# Fitting a nanobody to a strand and helix surface of PqqD

A surface made of a strand beside a helix poses a mixed chemical problem. Exposed backbone groups need hydrogen-bond partners, nonpolar side chains favor burial, and nearby polar groups give up their water only at a cost. The target here, coenzyme PQQ synthesis protein D (PqqD) from Pedobacter sp. BAL39, presents such a surface to a nanobody (VHH) of 115 residues.

Target sequence: MDKIQLSTLIERNPEIMATAIDGEFVMMSIETGKYYGLNNIGSRIWELIEKKSDVTSICHQLTEEYNVIEDECNQQVIELLEQMKAQNIINTY

Starting binder: QVQLQESGGGLVQPGGSLRLSCAASGSDKIPDEMGWYRQPPGKQREWVATIDNGLRANYADSVKGRFAISRDNAKNTVYLQMNDLKPEDTAVYYCNAERAGLYSWGQGTQVTVSS

The two are predicted to dock like this:
């Protein structure tokens, strides 16, 4: 599988059921029955990919909303997205 | 994919000890944080202890001084040493791991403290 880059398009996997509890998402894979959780920043990313979005757009929105350096934001966002991809929580294009 | 496998649960008398283990596999990077949660019968899941990749540990007040969390980064394994066990410690114990803001959970191991 190709690594995620700034131009990669990110889409929610529709087989993931998610609900917010106290501002953070709890998710379950319908396919595997496994549960996952996202911290505050990860939960915001989940909201931002309600529609298919590229990594650059996600990162720009986050740097406007949070006090983070762009390069650090890119690295952290890509690392989270790679973890989500590995668990089949998202699709990438 | 990251897989979490707990072991070491069982039946023990009050005052006894158990050591839980949880191995993480399926990734070439160690988790940023690993930890233990527990779910007592009929109650909500509650946090027990966490340990980061720099080996700094934090504990719930109810287990401080009795439980010790440790981590072997080379084996991608977290341990929970449970001493002076009480009936109130009876629960299913779940391992968790966090990386980059994504949390994953194991299947749990039963610990029963009964006289």
């Amino acid at each position: 599988m190709d690594k995620i880059q700034l131009s990669t398009l990110i889409e929610r996997n529709p087989e993931i059921m998610a609900t917010a509890i106290d501002g953070e998402f709890v998710m379950m894979s319908i396919e595997t029955g496994k549960y996952y959780g996202l911290n505050n920043i990860g939960s915001r990313i989940w909201e931002l990919i309600e529609k298919k979005s590229d990594v650059t757009s996600i990162c720009h929105q986050l740097t406007e909303e949070y006090n983070v350096i762009e390069d650090e934001c890119n690295q952290q966002v890509i690392e989270l997205l790679e973890q989500m991809k590995a668990q089949n929580i998202i699709n990438t294009y | 994919q990251v897989q979490l496998q707990e072991s070491g649960g069982g039946l023990v008398q009050p005052g006894g000890s158990l050591r839980l283990s949880c191995a993480a596999s399926g990734s070439d990077k160690i988790p940023d944080e690993m930890g233990w949660y527990r779910q007592p019968p009929g109650k909500q899941r509650e946090w027990v202890a966490t340990i980061d990749n720099g080996l700094r540990a934090n504990y719930a007040d109810s287990v401080k001084g009795r439980f010790a969390i440790s981590r072997d980064n080379a084996k991608n394994t977290v341990y929970l040493q449970m001493n002076d066990l009480k009936p109130e410690d009876t629960a299913v114990y779940y391992c968790n791991a966090e990386r980059a803001g994504l949390y994953s959970w194991g299947q749990g191991t039963q610990v029963t403290v009964s006289s």

All structures and binding effects described here are computed, not measured. Numbering is sequential along each chain and follows no antibody scheme.

In the starting model, the binder's CDR3 loop forms backbone hydrogen bonds from G101 to target N39 and from Y103 to target G37. In the binder's framework, Q1 rests on target Q87, Q3 hydrogen-bonds to target K34, and W105 lies against target Y35. Each step makes replacements in the reference, meaning the best binder so far, and is judged against it.

## Step 1: A100S and L102A

Binder A100 touches target E79 and L80, while binder L102 sits among target L38, Q83, M84 and I89. With these replacements, predicted binding moves downward. The variant cannot be placed reliably, and the reference stands. Lost nonpolar surface is a plausible cause, though the two replacements cannot be separated.

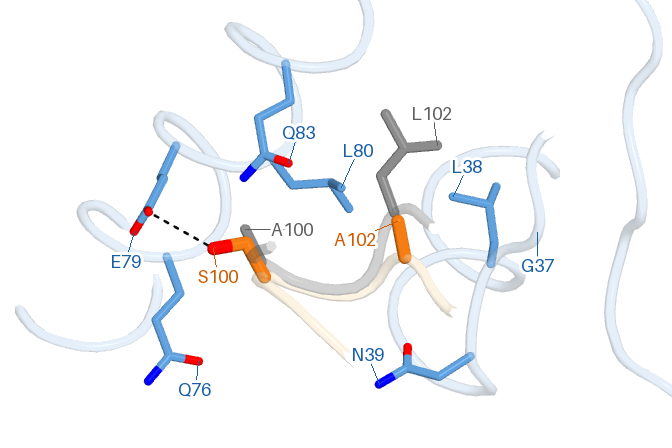
L102A and A100S near target L38, E79, L80 and Q83, with old side chains gray, new ones orange and target residues blue. Only one of the repeated predictions is pictured each time, with dashes for its possible hydrogen bonds; a bond that most other predictions lack is treated as absent in the text.

## Step 2: R99L and L102D

In CDR3, R99 forms a salt bridge with target E79 and leans on target Q83, while L102 occupies the largely nonpolar patch. The variant loses predicted affinity and is set aside. Its bound position is uncertain, but removing an ion pair and bringing a carboxylate toward nonpolar groups could both be costly.

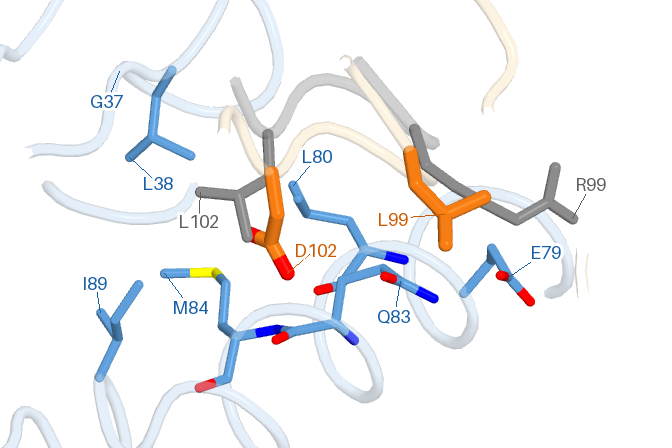
L102D and R99L, overlaid on the reference pose, near target L38, E79, M84 and I89.

## Step 3: R99S, L102M and S104P

Alongside R99 and L102, this step alters CDR3 residue S104, which only grazes target Y35, Y36 and Q87. The combination is predicted to weaken binding and is dropped. No dependable pose emerges. Proline might disturb the backbone beside the target strand, but either accompanying replacement could be responsible.

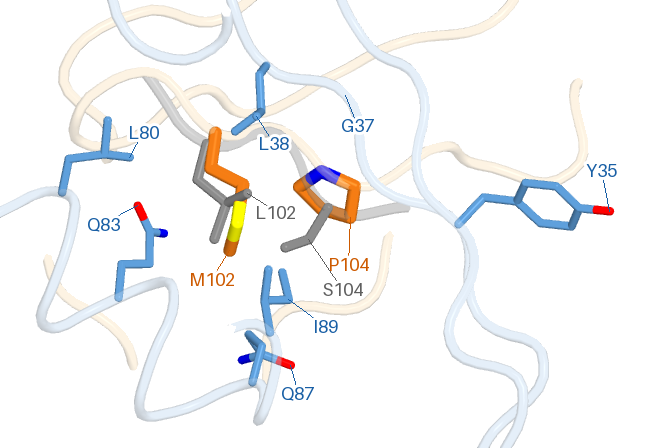
L102M and S104P near target Y35, L38, Q87 and I89.

## Step 4: R99H, A100I and G101N

Binder R99 and A100 face the target helix at E79, and binder G101 bonds to the backbone of target N39. Judged against the reference, the computed effect is a reduction in binding, so nothing is retained. The new contacts are unresolved; added bulk at positions 100 and 101 may crowd the loop.

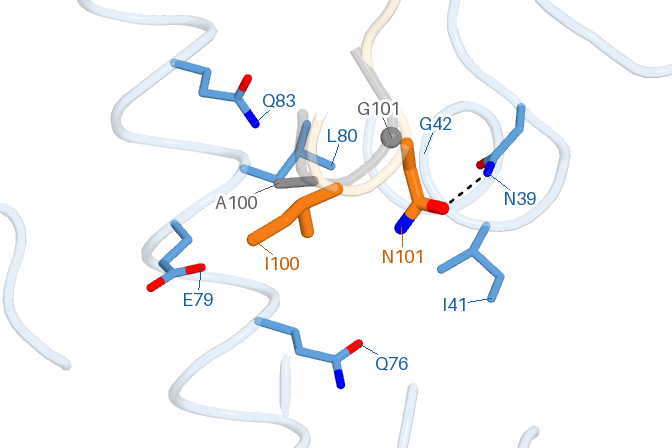
G101N and A100I near target N39, E79 and L80.

## Step 5: R99Y and Y103G

Binder R99 pairs with target E79, while binder Y103 supplements its backbone bond by covering target G37, L38 and N39. Against the reference, predicted binding is about equivalent, and the reference stays. Y99 touches target Q83 without the salt bridge, and G103 keeps the bond to target G37. Neither original side chain seems essential, although opposing effects could cancel.

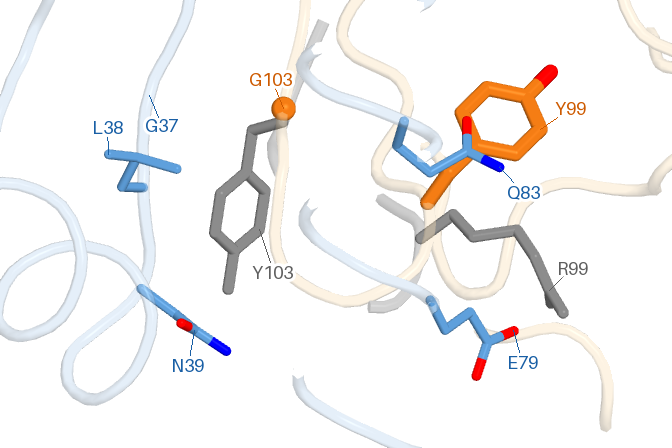
Y103G and R99Y near target G37, N39, E79 and Q83.

## Step 6: D28T and R99K

Binder D28, in CDR1, has no persistent target contact, whereas R99 engages target E79 and Q83. The predicted direction of binding is upward, and both replacements enter the reference. K99 preserves the salt bridge and the packing, and T28 still lacks a steady partner. These contacts do not explain the gain or show which replacement supplies it.

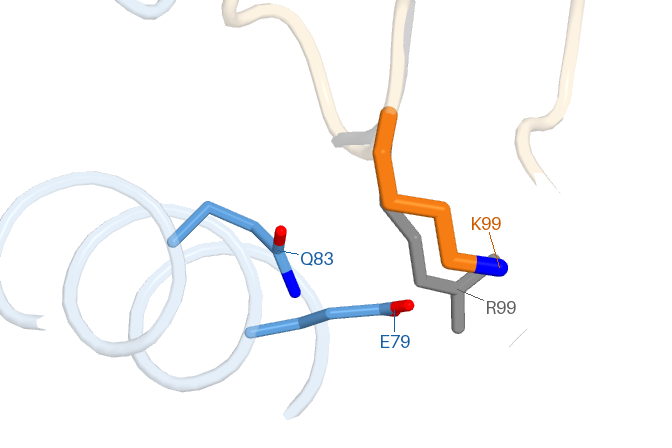
R99K beside target E79 and Q83.

## Step 7: L102H and Y103I

Binder L102 contacts target L38, Q83, M84 and I89, and its neighbor Y103 runs along target G37 to N39. The variant loses a great deal of predicted affinity and is discarded. It has no trustworthy bound arrangement. A polar imidazole may suit the leucine's site poorly, though isoleucine could also contribute.

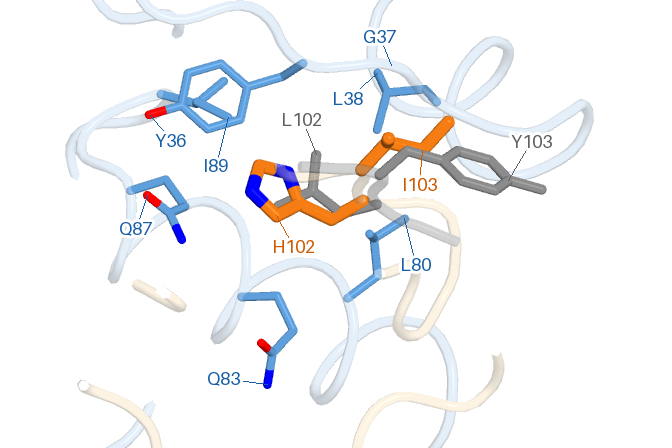
L102H and Y103I, overlaid on the reference pose, near target G37, L38, Q83 and I89.

## Step 8: A100L and L102F

Both replacements enlarge nonpolar binder residues, A100 against target E79 and L80, and L102 against the patch around target M84. They are predicted to weaken binding sharply and are not kept. Without a reliable pose the reason is tentative, but shape and size may matter here as much as hydrophobicity.

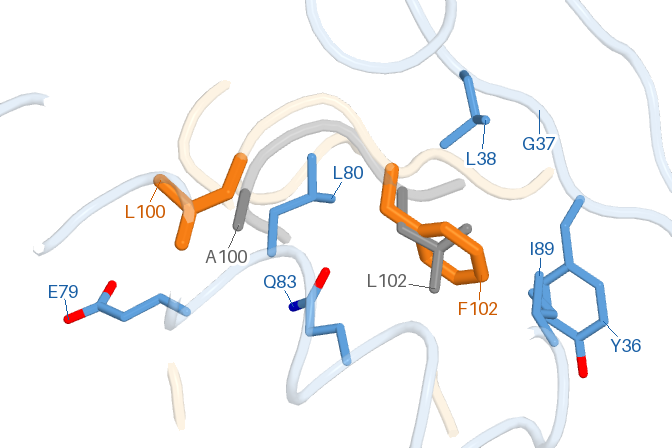
L102F and A100L near target L38, E79, L80 and I89.

## Step 9: Y103T and S104L

Binder Y103 covers target G37, L38 and N39, and S104 now rests on target Y36. The modelled effect on binding is an improvement, and this variant becomes the reference. T103 contacts only target G37, keeping the backbone bond, while L104 reaches target Y36 and Q87. Wider packing at 104 may help, although neither replacement is tested alone.

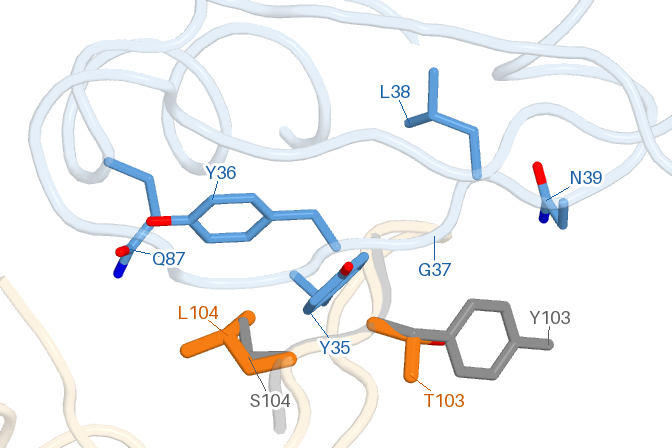
Y103T and S104L near target Y36, G37 and Q87.

## Step 10: G101S and T103Q

Binder G101 and T103 make the backbone bonds to target N39 and G37, respectively. Compared with the reference, predicted binding is far weaker, and both replacements are rejected. The model settles on no clear pose. One inference is that even a small side chain at 101 hinders a conformation available to glycine, though glutamine may share the blame.

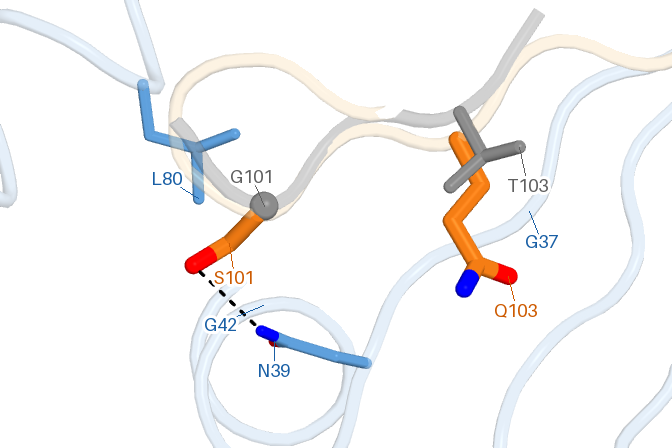
G101S and T103Q near target G37, N39 and L80.

## Step 11: K29T

Binder K29, in CDR1, forms a salt bridge with target E79 in the starting model, but in the current reference it merely brushes target Q83. Predicted binding shifts upward, and K29T is carried forward. Threonine makes the same marginal contact, so the gain belongs to this replacement but has no evident explanation at the interface.

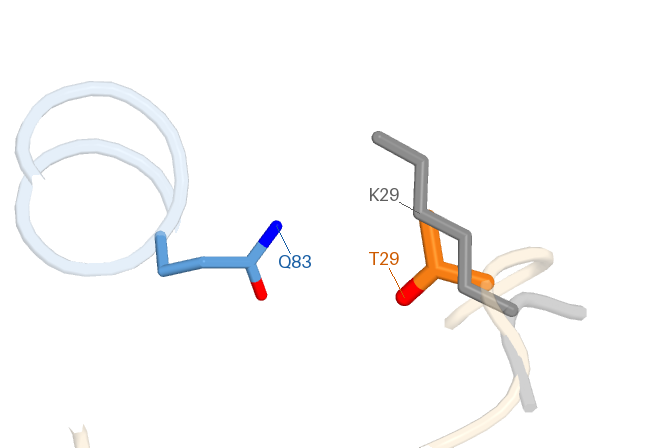
K29T beside target Q83.

## Step 12: G101Y and L102N

Binder G101 bonds to target N39, and L102 now nestles among target Y36, Q83, M84 and I89. The variant suffers a large loss of predicted affinity, leaving the reference in place. Its contacts cannot be assigned. A ring in place of glycine and an amide in a nonpolar site are both plausible liabilities.

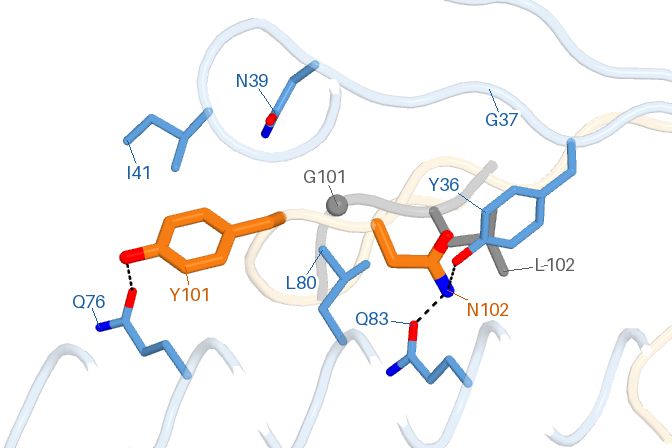
L102N and G101Y near target Y36, N39 and Q83.

## Step 13: P31F, N53S and L104R

Binder P31 in CDR1 and N53 in CDR2 make no lasting target contact, while L104 lies against target Y36 and Q87. Together the replacements strengthen predicted binding, and all three join the reference.

R104 retains that packing and adds a hydrogen bond to target Q83, and the backbone of binder V2 gains one to target Q87. Arginine's aliphatic stem and polar tip plausibly suit this mixed surface. F31 and S53 have no steady contacts, but indirect contributions from them cannot be excluded.

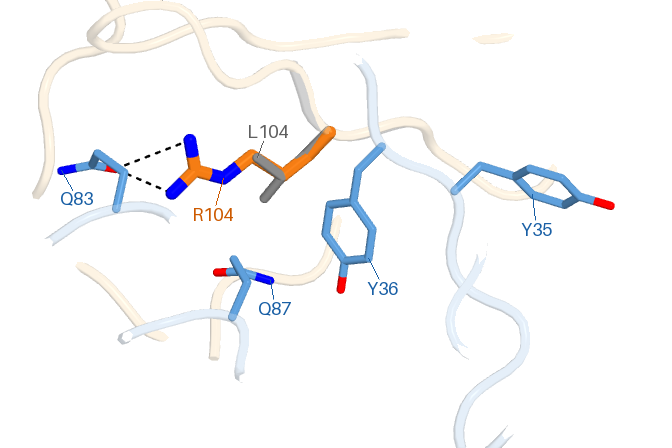
L104R near target Y35, Y36, Q83 and Q87.

## Step 14: A100V and T103Y

Binder A100 touches target E79, and T103 both touches and bonds to target G37. Judged against the reference, the predicted effect is a large reduction in binding, and the pair is dropped. V100 adds contact with target L80, and Y103 with target L38 and N39. However, binder W105 loses a backbone hydrogen bond to target Y35 that the reference has. The extra bulk may pull the binder out of alignment with the strand.

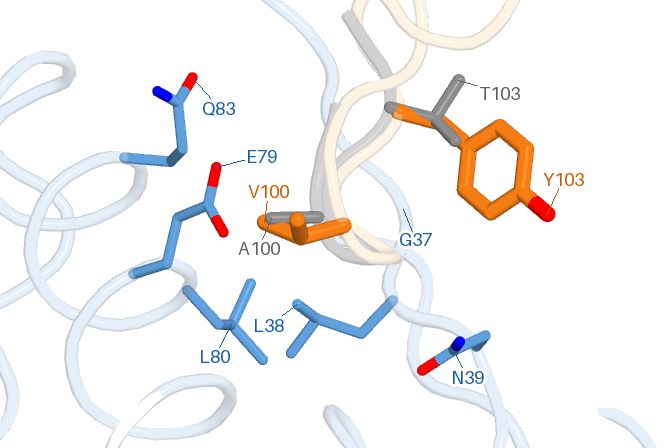
T103Y and A100V near target G37, L38, E79 and L80.

## Step 15: L102M, T103S and R104Y

Binder L102 fills the patch around target M84, T103 pairs with target G37, and R104 engages target Y36, Q83 and Q87. Relative to the reference, modelled binding is much weaker, so none of the three is adopted.

M102 spreads onto target L38, L80 and Q87, S103 adds a hydrogen bond to the backbone of target G37, and Y104 keeps arginine's contacts. The backbone of binder K99 also gains a bond to target Q83. Yet the bond between binder W105 and target Y35 disappears again, suggesting that added contacts do not make up for disturbed strand pairing.

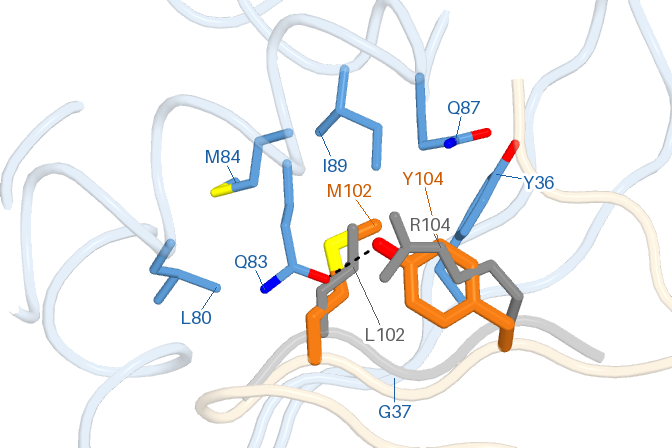
L102M and R104Y near target Y36, Q83, M84 and Q87.

## Step 16: G101R and L102P

Binder G101 pairs with target N39, next to L102 on target Y36, Q83, M84 and I89. Predicted binding moves steeply downward, and the reference holds. No credible pose is found. A bulky cation followed by a rigid proline probably conflicts with the shape this loop needs.

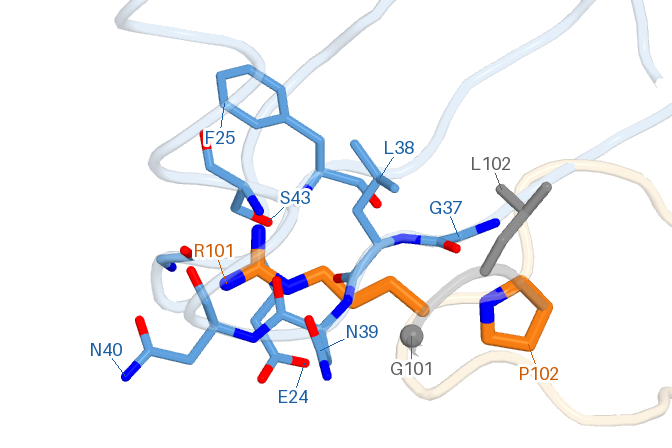
L102P and G101R, overlaid on the reference pose, near target F25, G37, L38 and N39.

## Step 17: L102Q

Only binder L102 changes, at its site against target Y36, Q83, M84 and I89. The variant is predicted to lose much of its affinity and is set aside. Its placement is uncertain, but the loss traces to one position. Since glutamine is close to leucine in size, the site appears to favor leucine's branched, nonpolar character.

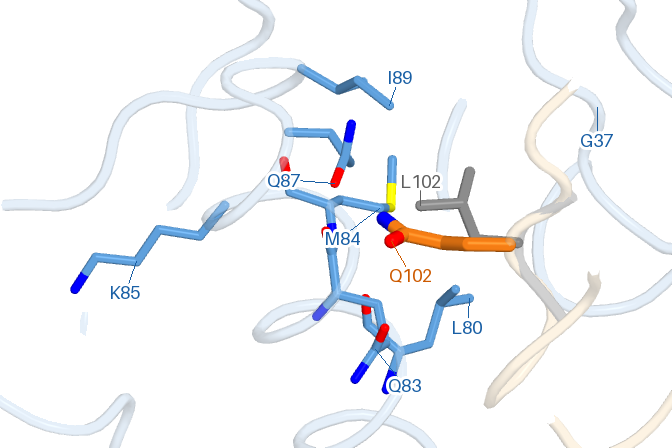
L102Q, overlaid on the reference pose, near target Q83, M84 and I89.

## Step 18: G101N

Binder G101, which has no side chain, meets target N39 backbone to backbone. G101N greatly weakens predicted binding and is not retained. Asparagine touches target N39 and hydrogen-bonds to it, but the bond between the two backbones is gone. Glycine probably permits a close approach or a backbone geometry that other residues disfavor, consistent with every replacement tried here.

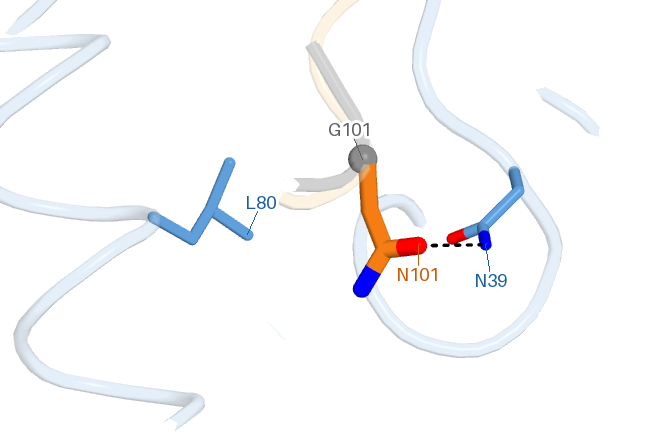
G101N near target N39 and L80.

## The resulting design

The best design is the reference established in step 13. It carries D28T, K29T, P31F, N53S, R99K, Y103T and S104R relative to the start. Its predicted binding is far better than that of the starting binder, and its interface is modelled with confidence.

Final binder: QVQLQESGGGLVQPGGSLRLSCAASGSTTIFDEMGWYRQPPGKQREWVATIDSGLRANYADSVKGRFAISRDNAKNTVYLQMNDLKPEDTAVYYCNAEKAGLTRWGQGTQVTVSS

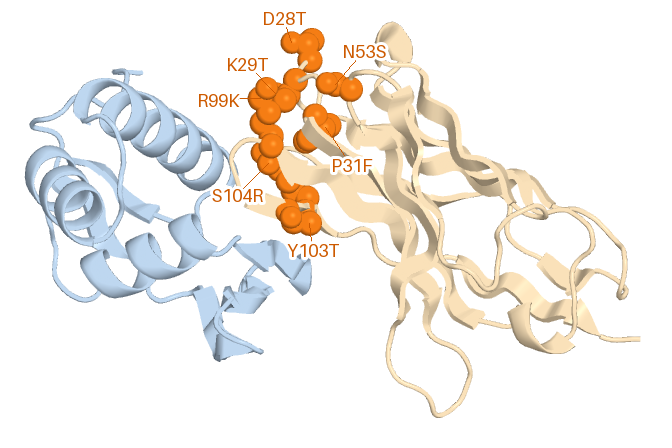
The final complex, with the target pale blue, the binder pale orange and side chains that differ from the start as orange spheres.

## What PqqD asks of a binder

The predictions favor a binder whose backbone pairs with the target strand and adjoining loop, through binder G101, T103 and W105 to target N39, G37 and Y35. Glycine is preferred at 101, and leucine at 102 against target Y36, Q83, M84 and I89. Single replacements support both preferences.

Evidence at neighboring binder positions comes from combined replacements and is less certain. It favors a small alanine at 100, a compact threonine at 103, and a long side chain with a polar tip at 104, where arginine spans target Y36, Q83 and Q87. Lysine suits 99, although the final model shows it against target Q83 without the earlier salt bridge. In the framework, Q1 and V2 hold target Q87, and W105 covers target Y35 and Y36. Threonine is favored over lysine at binder position 29 despite minimal contact.

The predictions argue against a side chain at 101, against polar or differently shaped residues at 102, and against added packing that comes at the expense of the backbone bond to target Y35.